# Side-chain replacements in a nanobody designed against a ParE-like toxin

The target was a bacterial ParE-like toxin domain-containing protein, with the sequence: MKIRQINFLPKFHKNWDALPKEAQIKARKTIEFFRADPFHPSLRLHPLRGNLRKYWSISVDRKCRIILRIEGDIANFYSIGSHAIYEKM

The starting binder was a nanobody (VHH), with the sequence: QVQLVESGGGLVQPGGSLRLSCAASGFDFSKHNMYWVRQPPGKGLEWVSGIIAFIDLTIYADSVEGRFTIIRDNDKKMVYLQMTSLKTEDTAVYYCAKGRNKSRMLDFDYEGQGTQVTVSS

Here is the predicted structure of the unmutated complex.
Amino acid sequence: MKIRQINFLPKFHKNWDALPKEAQIKARKTIEFFRADPFHPSLRLHPLRGNLRKYWSISVDRKCRIILRIEGDIANFYSIGSHAIYEKM
Amino acid sequence: QVQLVESGGGLVQPGGSLRLSCAASGFDFSKHNMYWVRQPPGKGLEWVSGIIAFIDLTIYADSVEGRFTIIRDNDKKMVYLQMTSLKTEDTAVYYCAKGRNKSRMLDFDYEGQGTQVTVSS
Repeated sequence: MKIRQINFLPKFHKNWDALPKEAQIKARKTIEFFRADPFHPSLRLHPLRGNLRKYWSISVDRKCRIILRIEGDIANFYSIGSHAIYEKM
Repeated sequence: QVQLVESGGGLVQPGGSLRLSCAASGFDFSKHNMYWVRQPPGKGLEWVSGIIAFIDLTIYADSVEGRFTIIRDNDKKMVYLQMTSLKTEDTAVYYCAKGRNKSRMLDFDYEGQGTQVTVSS
């Protein structure tokens, strides 16, 4: 399955601008893998729990995640950053 | 006013190479997504390649990946499409396009006359 369209929501843009450059480089590669195959094992795609159970997470690295939803071949990227971003969704 | 001027098209044999150029003016070039799109004879418009500005990500349609390279020069306000291993299916008018917003990929307008690429033996 390929993702043809990604929508980058306003909070994602703000989160991105606050990331260190090293994290941005890793995140760019993560987004490339995600577009080609959202189920690639390195992404560790999984649903969130609790009040966030409509959302999914993929891993950029040990400290950084992207929060998203997938609808068909369209993905919405809501936020990126540490686990603390879950609290402000 | 936004202006996008394409050049570099021509007649080439299968397996050949071309480099398309797009001169841009009238907007903050480095802040906008930029795309190449094409219209094959008798068909609708299809996207070819793009640069997603805020994350500096290049994207390619499946049919051209590995053969085409999009390049942006912010100083000269130029976008290029380096095409190699050209096929007859690549015959089209090629347009440069500016993204409408930074949020949605593949959401663009084109305004130029385009440049014709013809791949024929």

The site combined a target strand (Gln5 to Phe8), the loop before it (Lys2 to Arg4), and helical residues including Phe12, His13, Trp16, Arg28, Glu32 and Arg35. The binder's CDR2 lay mainly against the helices and Phe8, its CDR3 paired backbone to backbone with the strand, and its Asp62 formed a salt bridge with target Lys2. Numbering runs sequentially along each chain and follows no antibody scheme. All structures and binding effects here, however plausible, were computed and not measured.

## Round 1. L57G

Predicted affinity was far lower with L57G. Binder Leu57 had rested against target Arg28 and Glu32, and the glycine variant could not be placed reliably on the target. Glycine probably left the aliphatic stems of those residues uncovered, and may also have loosened CDR2.

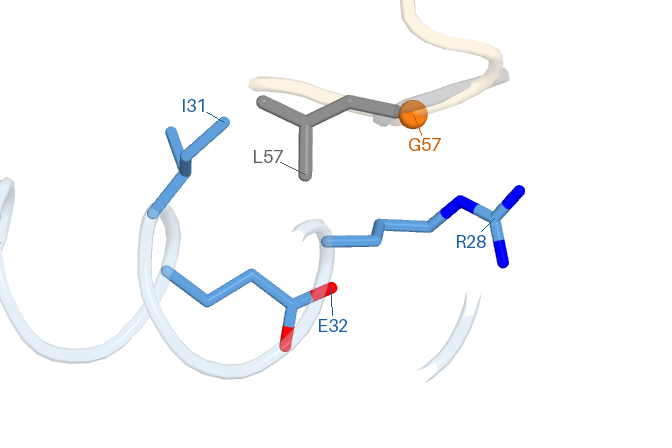
L57G, laid onto the earlier design's pose, near target Arg28, Ile31 and Glu32, with the old side chain gray, the new residue orange and target residues blue. The close-ups each come from a single predicted structure, whose polar contacts are dashed; the text follows the consensus of the predictions, so the two can differ.

## Round 2. L106N

L106N brought a large predicted loss. Binder Leu106 had only grazed target Arg4 and Gln5, yet with asparagine no dependable binding mode emerged. Such faint contacts do not explain the result, although a polar side chain may have supported the CDR3 conformation less well.

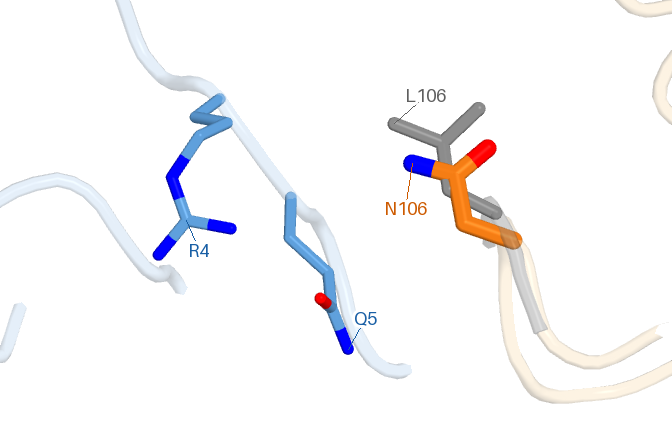
L106N beside target Arg4 and Gln5.

## Round 3. L106F

The L106F variant was expected to be a much weaker binder. Leucine's light contact with target Arg4 and Gln5 gave way to an uncertain complex. Since phenylalanine is also nonpolar, size or shape seemed to matter at this position.

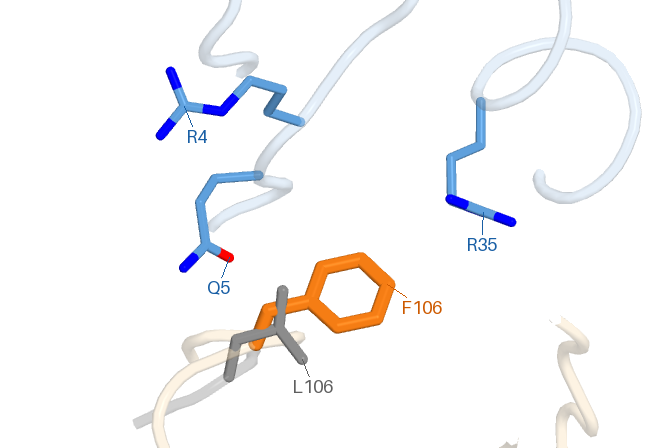
L106F with target Arg4, Gln5 and Arg35.

## Round 4. F54S

F54S was predicted to be very harmful. Binder Phe54 had nestled among target Phe8, Phe12, His13 and Trp16, with a backbone hydrogen bond to Trp16, whereas the serine variant had no well-defined position. A small hydroxyl side chain presumably could not fill this aromatic pocket.

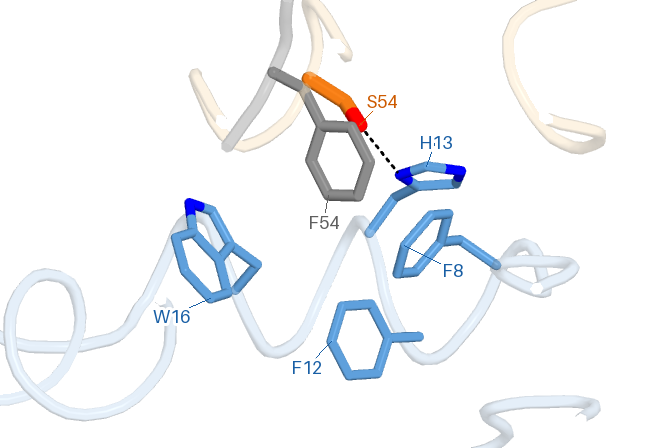
F54S among target Phe8, Phe12, His13 and Trp16.

## Round 5. I55A/D56T

Together, I55A/D56T gave a large predicted loss. Binder Ile55 had lain against target Phe8 and Trp16, and both replaced residues had made backbone hydrogen bonds to target Arg28. No trustworthy arrangement was found for the variant. Reduced nonpolar burial by alanine was a plausible cause, but this round did not separate the replacements.

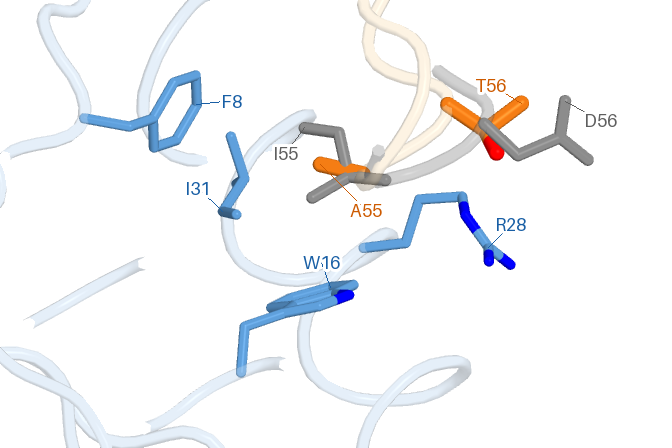
I55A/D56T near target Phe8, Trp16, Arg28 and Ile31.

## Round 6. M105E/D107S

With M105E/D107S, predicted affinity was much lower. Binder Met105 had hydrogen-bonded through its backbone to target Gln5 and Ile6 while packing against Ile6, Phe8 and Arg35; binder Asp107 had no persistent target contact. The variant's placement was unresolved. Putting a charge on that largely nonpolar patch may have been costly, though an effect of Ser107 on the loop could not be excluded.

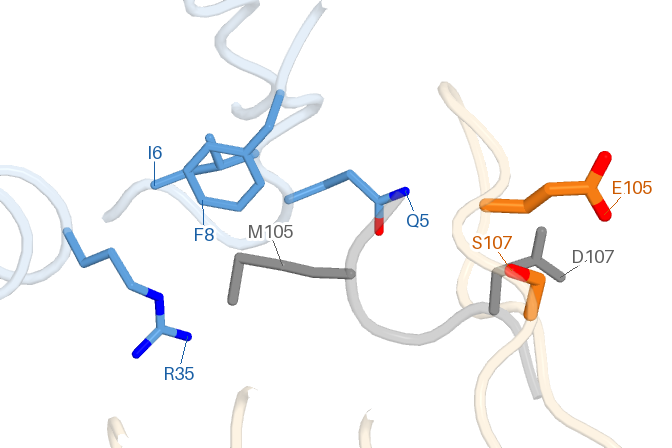
M105E/D107S, overlaid on the earlier design's pose, with target Gln5, Ile6, Phe8 and Arg35.

## Round 7. S103D/L106V

S103D/L106V produced a predicted gain, and both replacements entered the working design. Binder Asp103 kept the backbone pairing with target Phe8, but exchanged serine's side-chain hydrogen bond to the Phe8 backbone for one to target His13. Binder Val106 made a backbone hydrogen bond to target Gln5, which leucine had merely brushed, and neighbouring Met105 gained packing against Gln5 while losing it against Phe8.

Beta-branched valine favors an extended backbone and may have improved pairing with the target strand. This round alone could not assign the gain to either replacement.

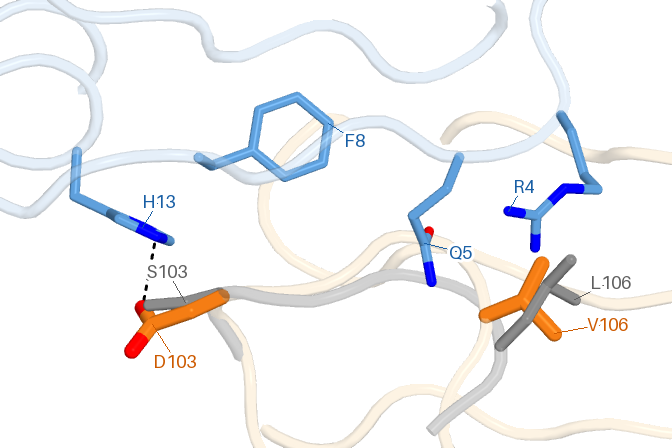
S103D/L106V alongside target Arg4, Gln5, Phe8 and His13.

## Round 8. I52V

I52V was predicted to be helpful and was carried forward. Binder Ile52 had scarcely touched target Phe8, whereas Val52 packed against it. Because the smaller residue made the better contact, trimming the side chain may have let CDR2 settle more snugly around the ring.

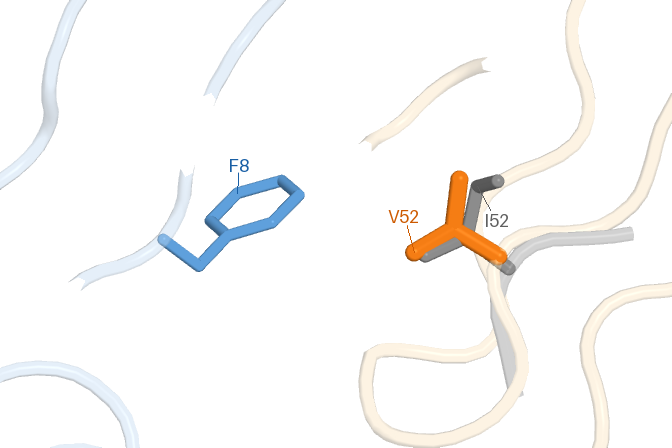
I52V next to target Phe8.

## Round 9. V106S

Predicted affinity fell sharply with V106S. Binder Val106 had formed a backbone hydrogen bond to target Gln5, but the serine variant adopted no convincing pose. Serine has the same backbone groups, so valine's side chain probably helped hold them in place. Among the residues tried here, the compact nonpolar ones fared best.

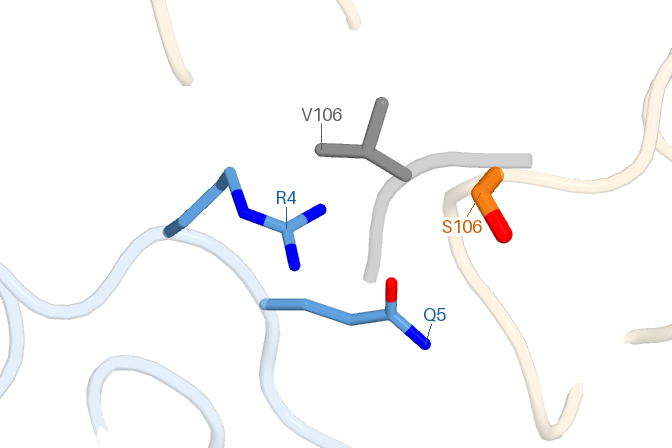
V106S beside target Arg4 and Gln5.

## Round 10. I59V/R104H

The I59V/R104H variant was expected to be a weaker binder than the working design. Binder Val59 still lay against target Arg35, as isoleucine had. Binder His104 kept arginine's hydrogen bond to target Asn7, but packed against Asn7 instead of Gln5. Either the shorter side chain at 59 or the loss of cover over Gln5 could have been responsible.

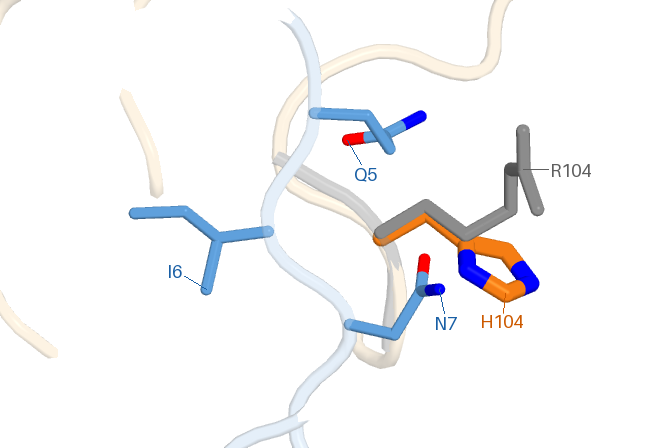
The R104H replacement with target Gln5, Ile6 and Asn7.

## Round 11. D103S

The reversion D103S left predicted affinity essentially unchanged, and the working design kept Asp103. Serine preserved the backbone pairing with target Phe8 and lost the hydrogen bond to target His13, while binder Lys102 gained a backbone hydrogen bond to that histidine. Aspartate thus appeared dispensable. This pointed to L106V as the likelier source of the gain in round 7, although Val52 was now also present.

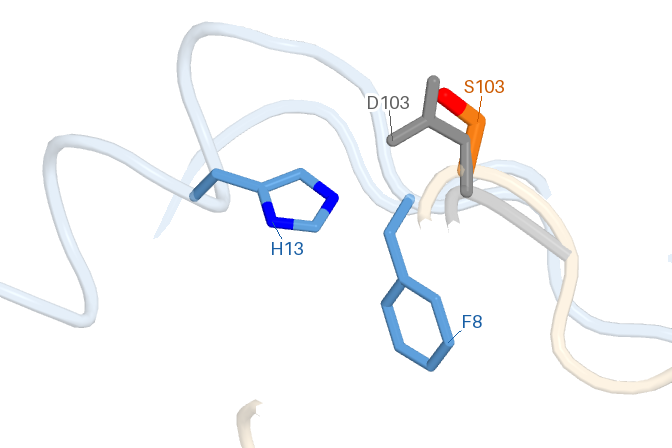
D103S near target Phe8 and His13.

## Round 12. F54H

A large predicted loss followed F54H. Binder His54 hydrogen-bonded to target His13 and Asp17 and still lay against His13 and Trp16, but it lacked phenylalanine's contacts with Phe8 and Phe12 and its backbone bond to Trp16. Nearby, binder Asp56 lost its backbone bond to target Arg28, and binder Leu57 shifted from target Glu32 to Ile31. The new polar bonds apparently could not make up for poorer filling of the pocket and a disturbed CDR2.

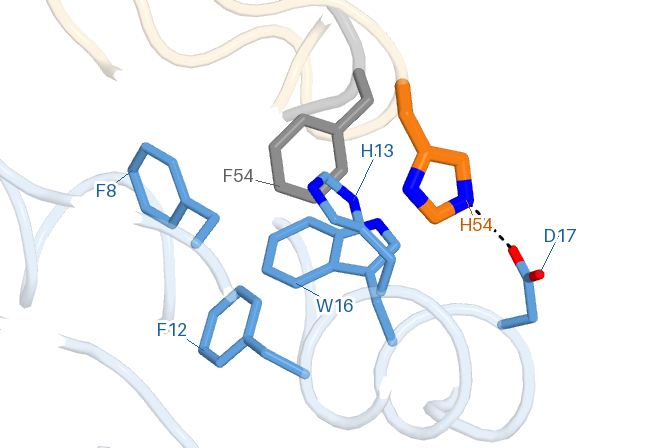
F54H among target Phe8, Phe12, His13, Trp16 and Asp17.

## Round 13. D56T

On its own, D56T was predicted to be harmful. The backbone hydrogen bond to target Arg28 persisted, so the contacts did not explain the loss. Aspartate's negative charge may have complemented that arginine, or its backbone preferences may have suited the turn. The loss was smaller than in round 5, suggesting that I55A had added its own cost in that earlier background.

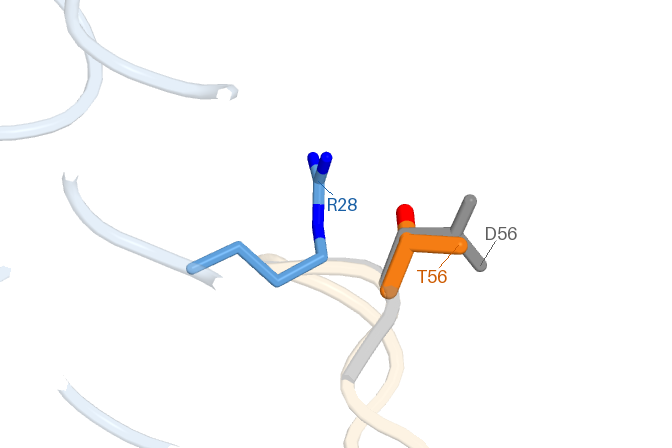
D56T beside target Arg28.

## Round 14. F54W/M105R

Predicted affinity was far lower for F54W/M105R. Binder Phe54 had occupied the aromatic pocket and Met105 had covered target Gln5, Ile6 and Arg35, but the variant could not be positioned with any certainty. Tryptophan may have been too bulky for the pocket, and arginine may have been repelled by Arg35. Neither replacement was tested alone.

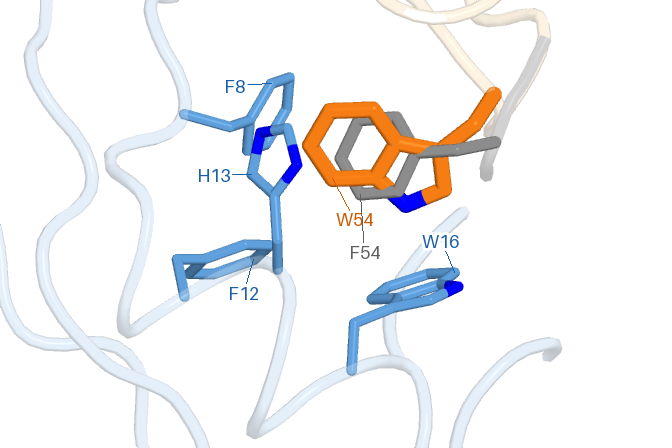
The F54W replacement among target Phe8, Phe12, His13 and Trp16.

## Round 15. I55L/D56R

I55L/D56R was expected to make a much weaker binder. Binder Leu55 retained isoleucine's contacts with target Phe8, Trp16 and Arg28 and also reached Ile31. However, binder Arg56 only skimmed Arg28, without the earlier backbone hydrogen bond, and binder Val52 no longer packed against Phe8. Repulsion between the arginines would fit the loss seen when D56T removed the negative charge, but leucine's different branching may also have displaced the loop.

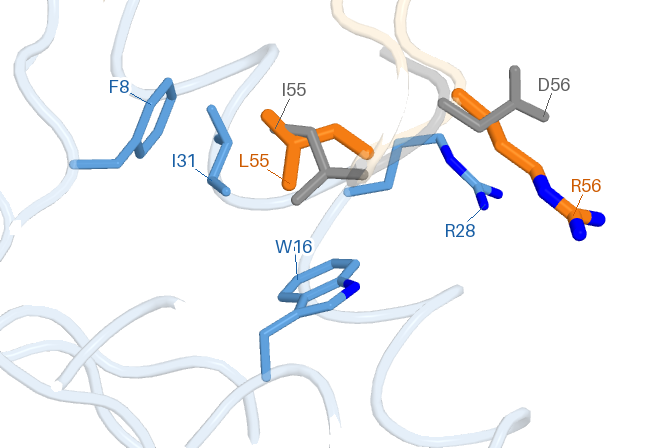
I55L/D56R near target Phe8, Trp16, Arg28 and Ile31.

## Round 16. I59N

I59N led to a large predicted loss. Binder Asn59 still contacted target Arg35, but adjacent Tyr60 lost the backbone hydrogen bond it made to Arg35 in the working design, while binder Leu57 gained contact with target Ile31. Isoleucine probably offered a better nonpolar surface for the arginine's stem, helping to orient its charged end toward the binder backbone.

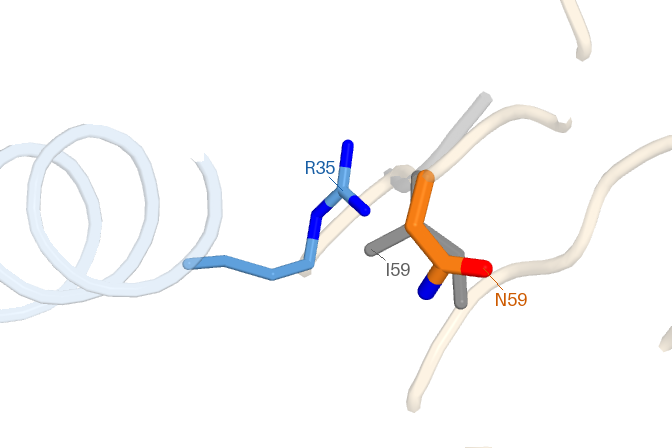
I59N against target Arg35.

## Round 17. I59Q/K102N

The pair I59Q/K102N was predicted to be very harmful. Binder Ile59 had rested on target Arg35, whereas Lys102 had only marginal contact with target Phe8 and His13. The variant yielded no reliable complex. A penalty for a polar amide at 59 would agree with round 16, although Asn102 may have contributed.

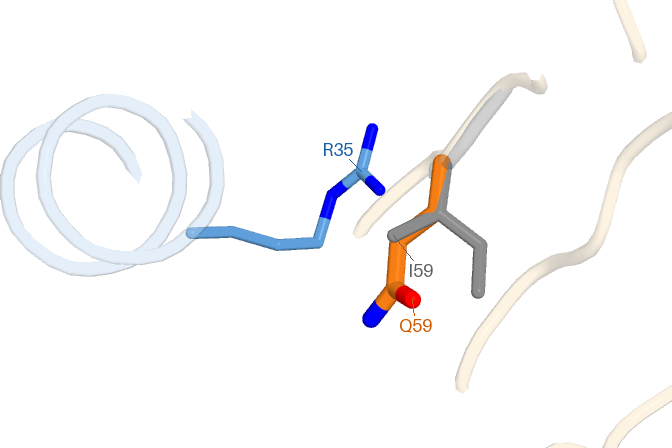
The I59Q replacement, overlaid on the earlier design's pose, with target Arg35.

## The final design

The best design carried I52V/S103D/L106V and had the sequence: QVQLVESGGGLVQPGGSLRLSCAASGFDFSKHNMYWVRQPPGKGLEWVSGIVAFIDLTIYADSVEGRFTIIRDNDKKMVYLQMTSLKTEDTAVYYCAKGRNKDRMVDFDYEGQGTQVTVSS

Its predicted affinity was far higher than that of the starting nanobody, and its interface was modelled with moderate confidence.

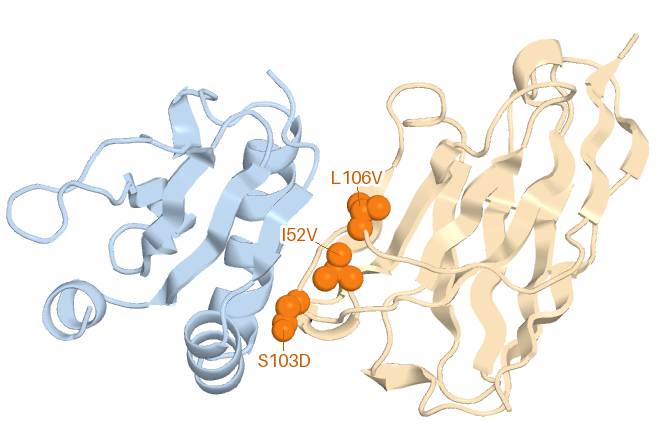
The whole final complex, with the target pale blue, the binder pale orange and the side chains that differ from the start as orange spheres.

## What the target wants from a binder

In and around CDR2, the predictions favored closely fitted nonpolar side chains. Binder Phe54 filled the pocket formed by target Phe8, Phe12, His13 and Trp16, supported by Val52 and Ile55. Binder Leu57 and Ile59 lay against target Glu32 and Arg35, respectively. Aspartate was preferred at binder position 56, beside target Arg28. Binder Tyr60 and Asp62 added polar bonds to target Arg35 and Lys2, but were never varied.

In CDR3, the predictions favored a backbone paired with the target strand from Gln5 to Phe8, with a compact nonpolar residue, preferably valine, at binder position 106. Position 103 accepted aspartate or serine. Binder Arg104 and Met105 were retained, although their alternatives were tested only alongside other replacements.

The predictions argued against serine or histidine at binder position 54, threonine at 56, glycine at 57, asparagine at 59, and polar or bulky aromatic residues at 106. With less certainty, because the replacements came in pairs, they also disfavored tryptophan at 54, alanine at 55, a positive charge at 56 and either charge at 105.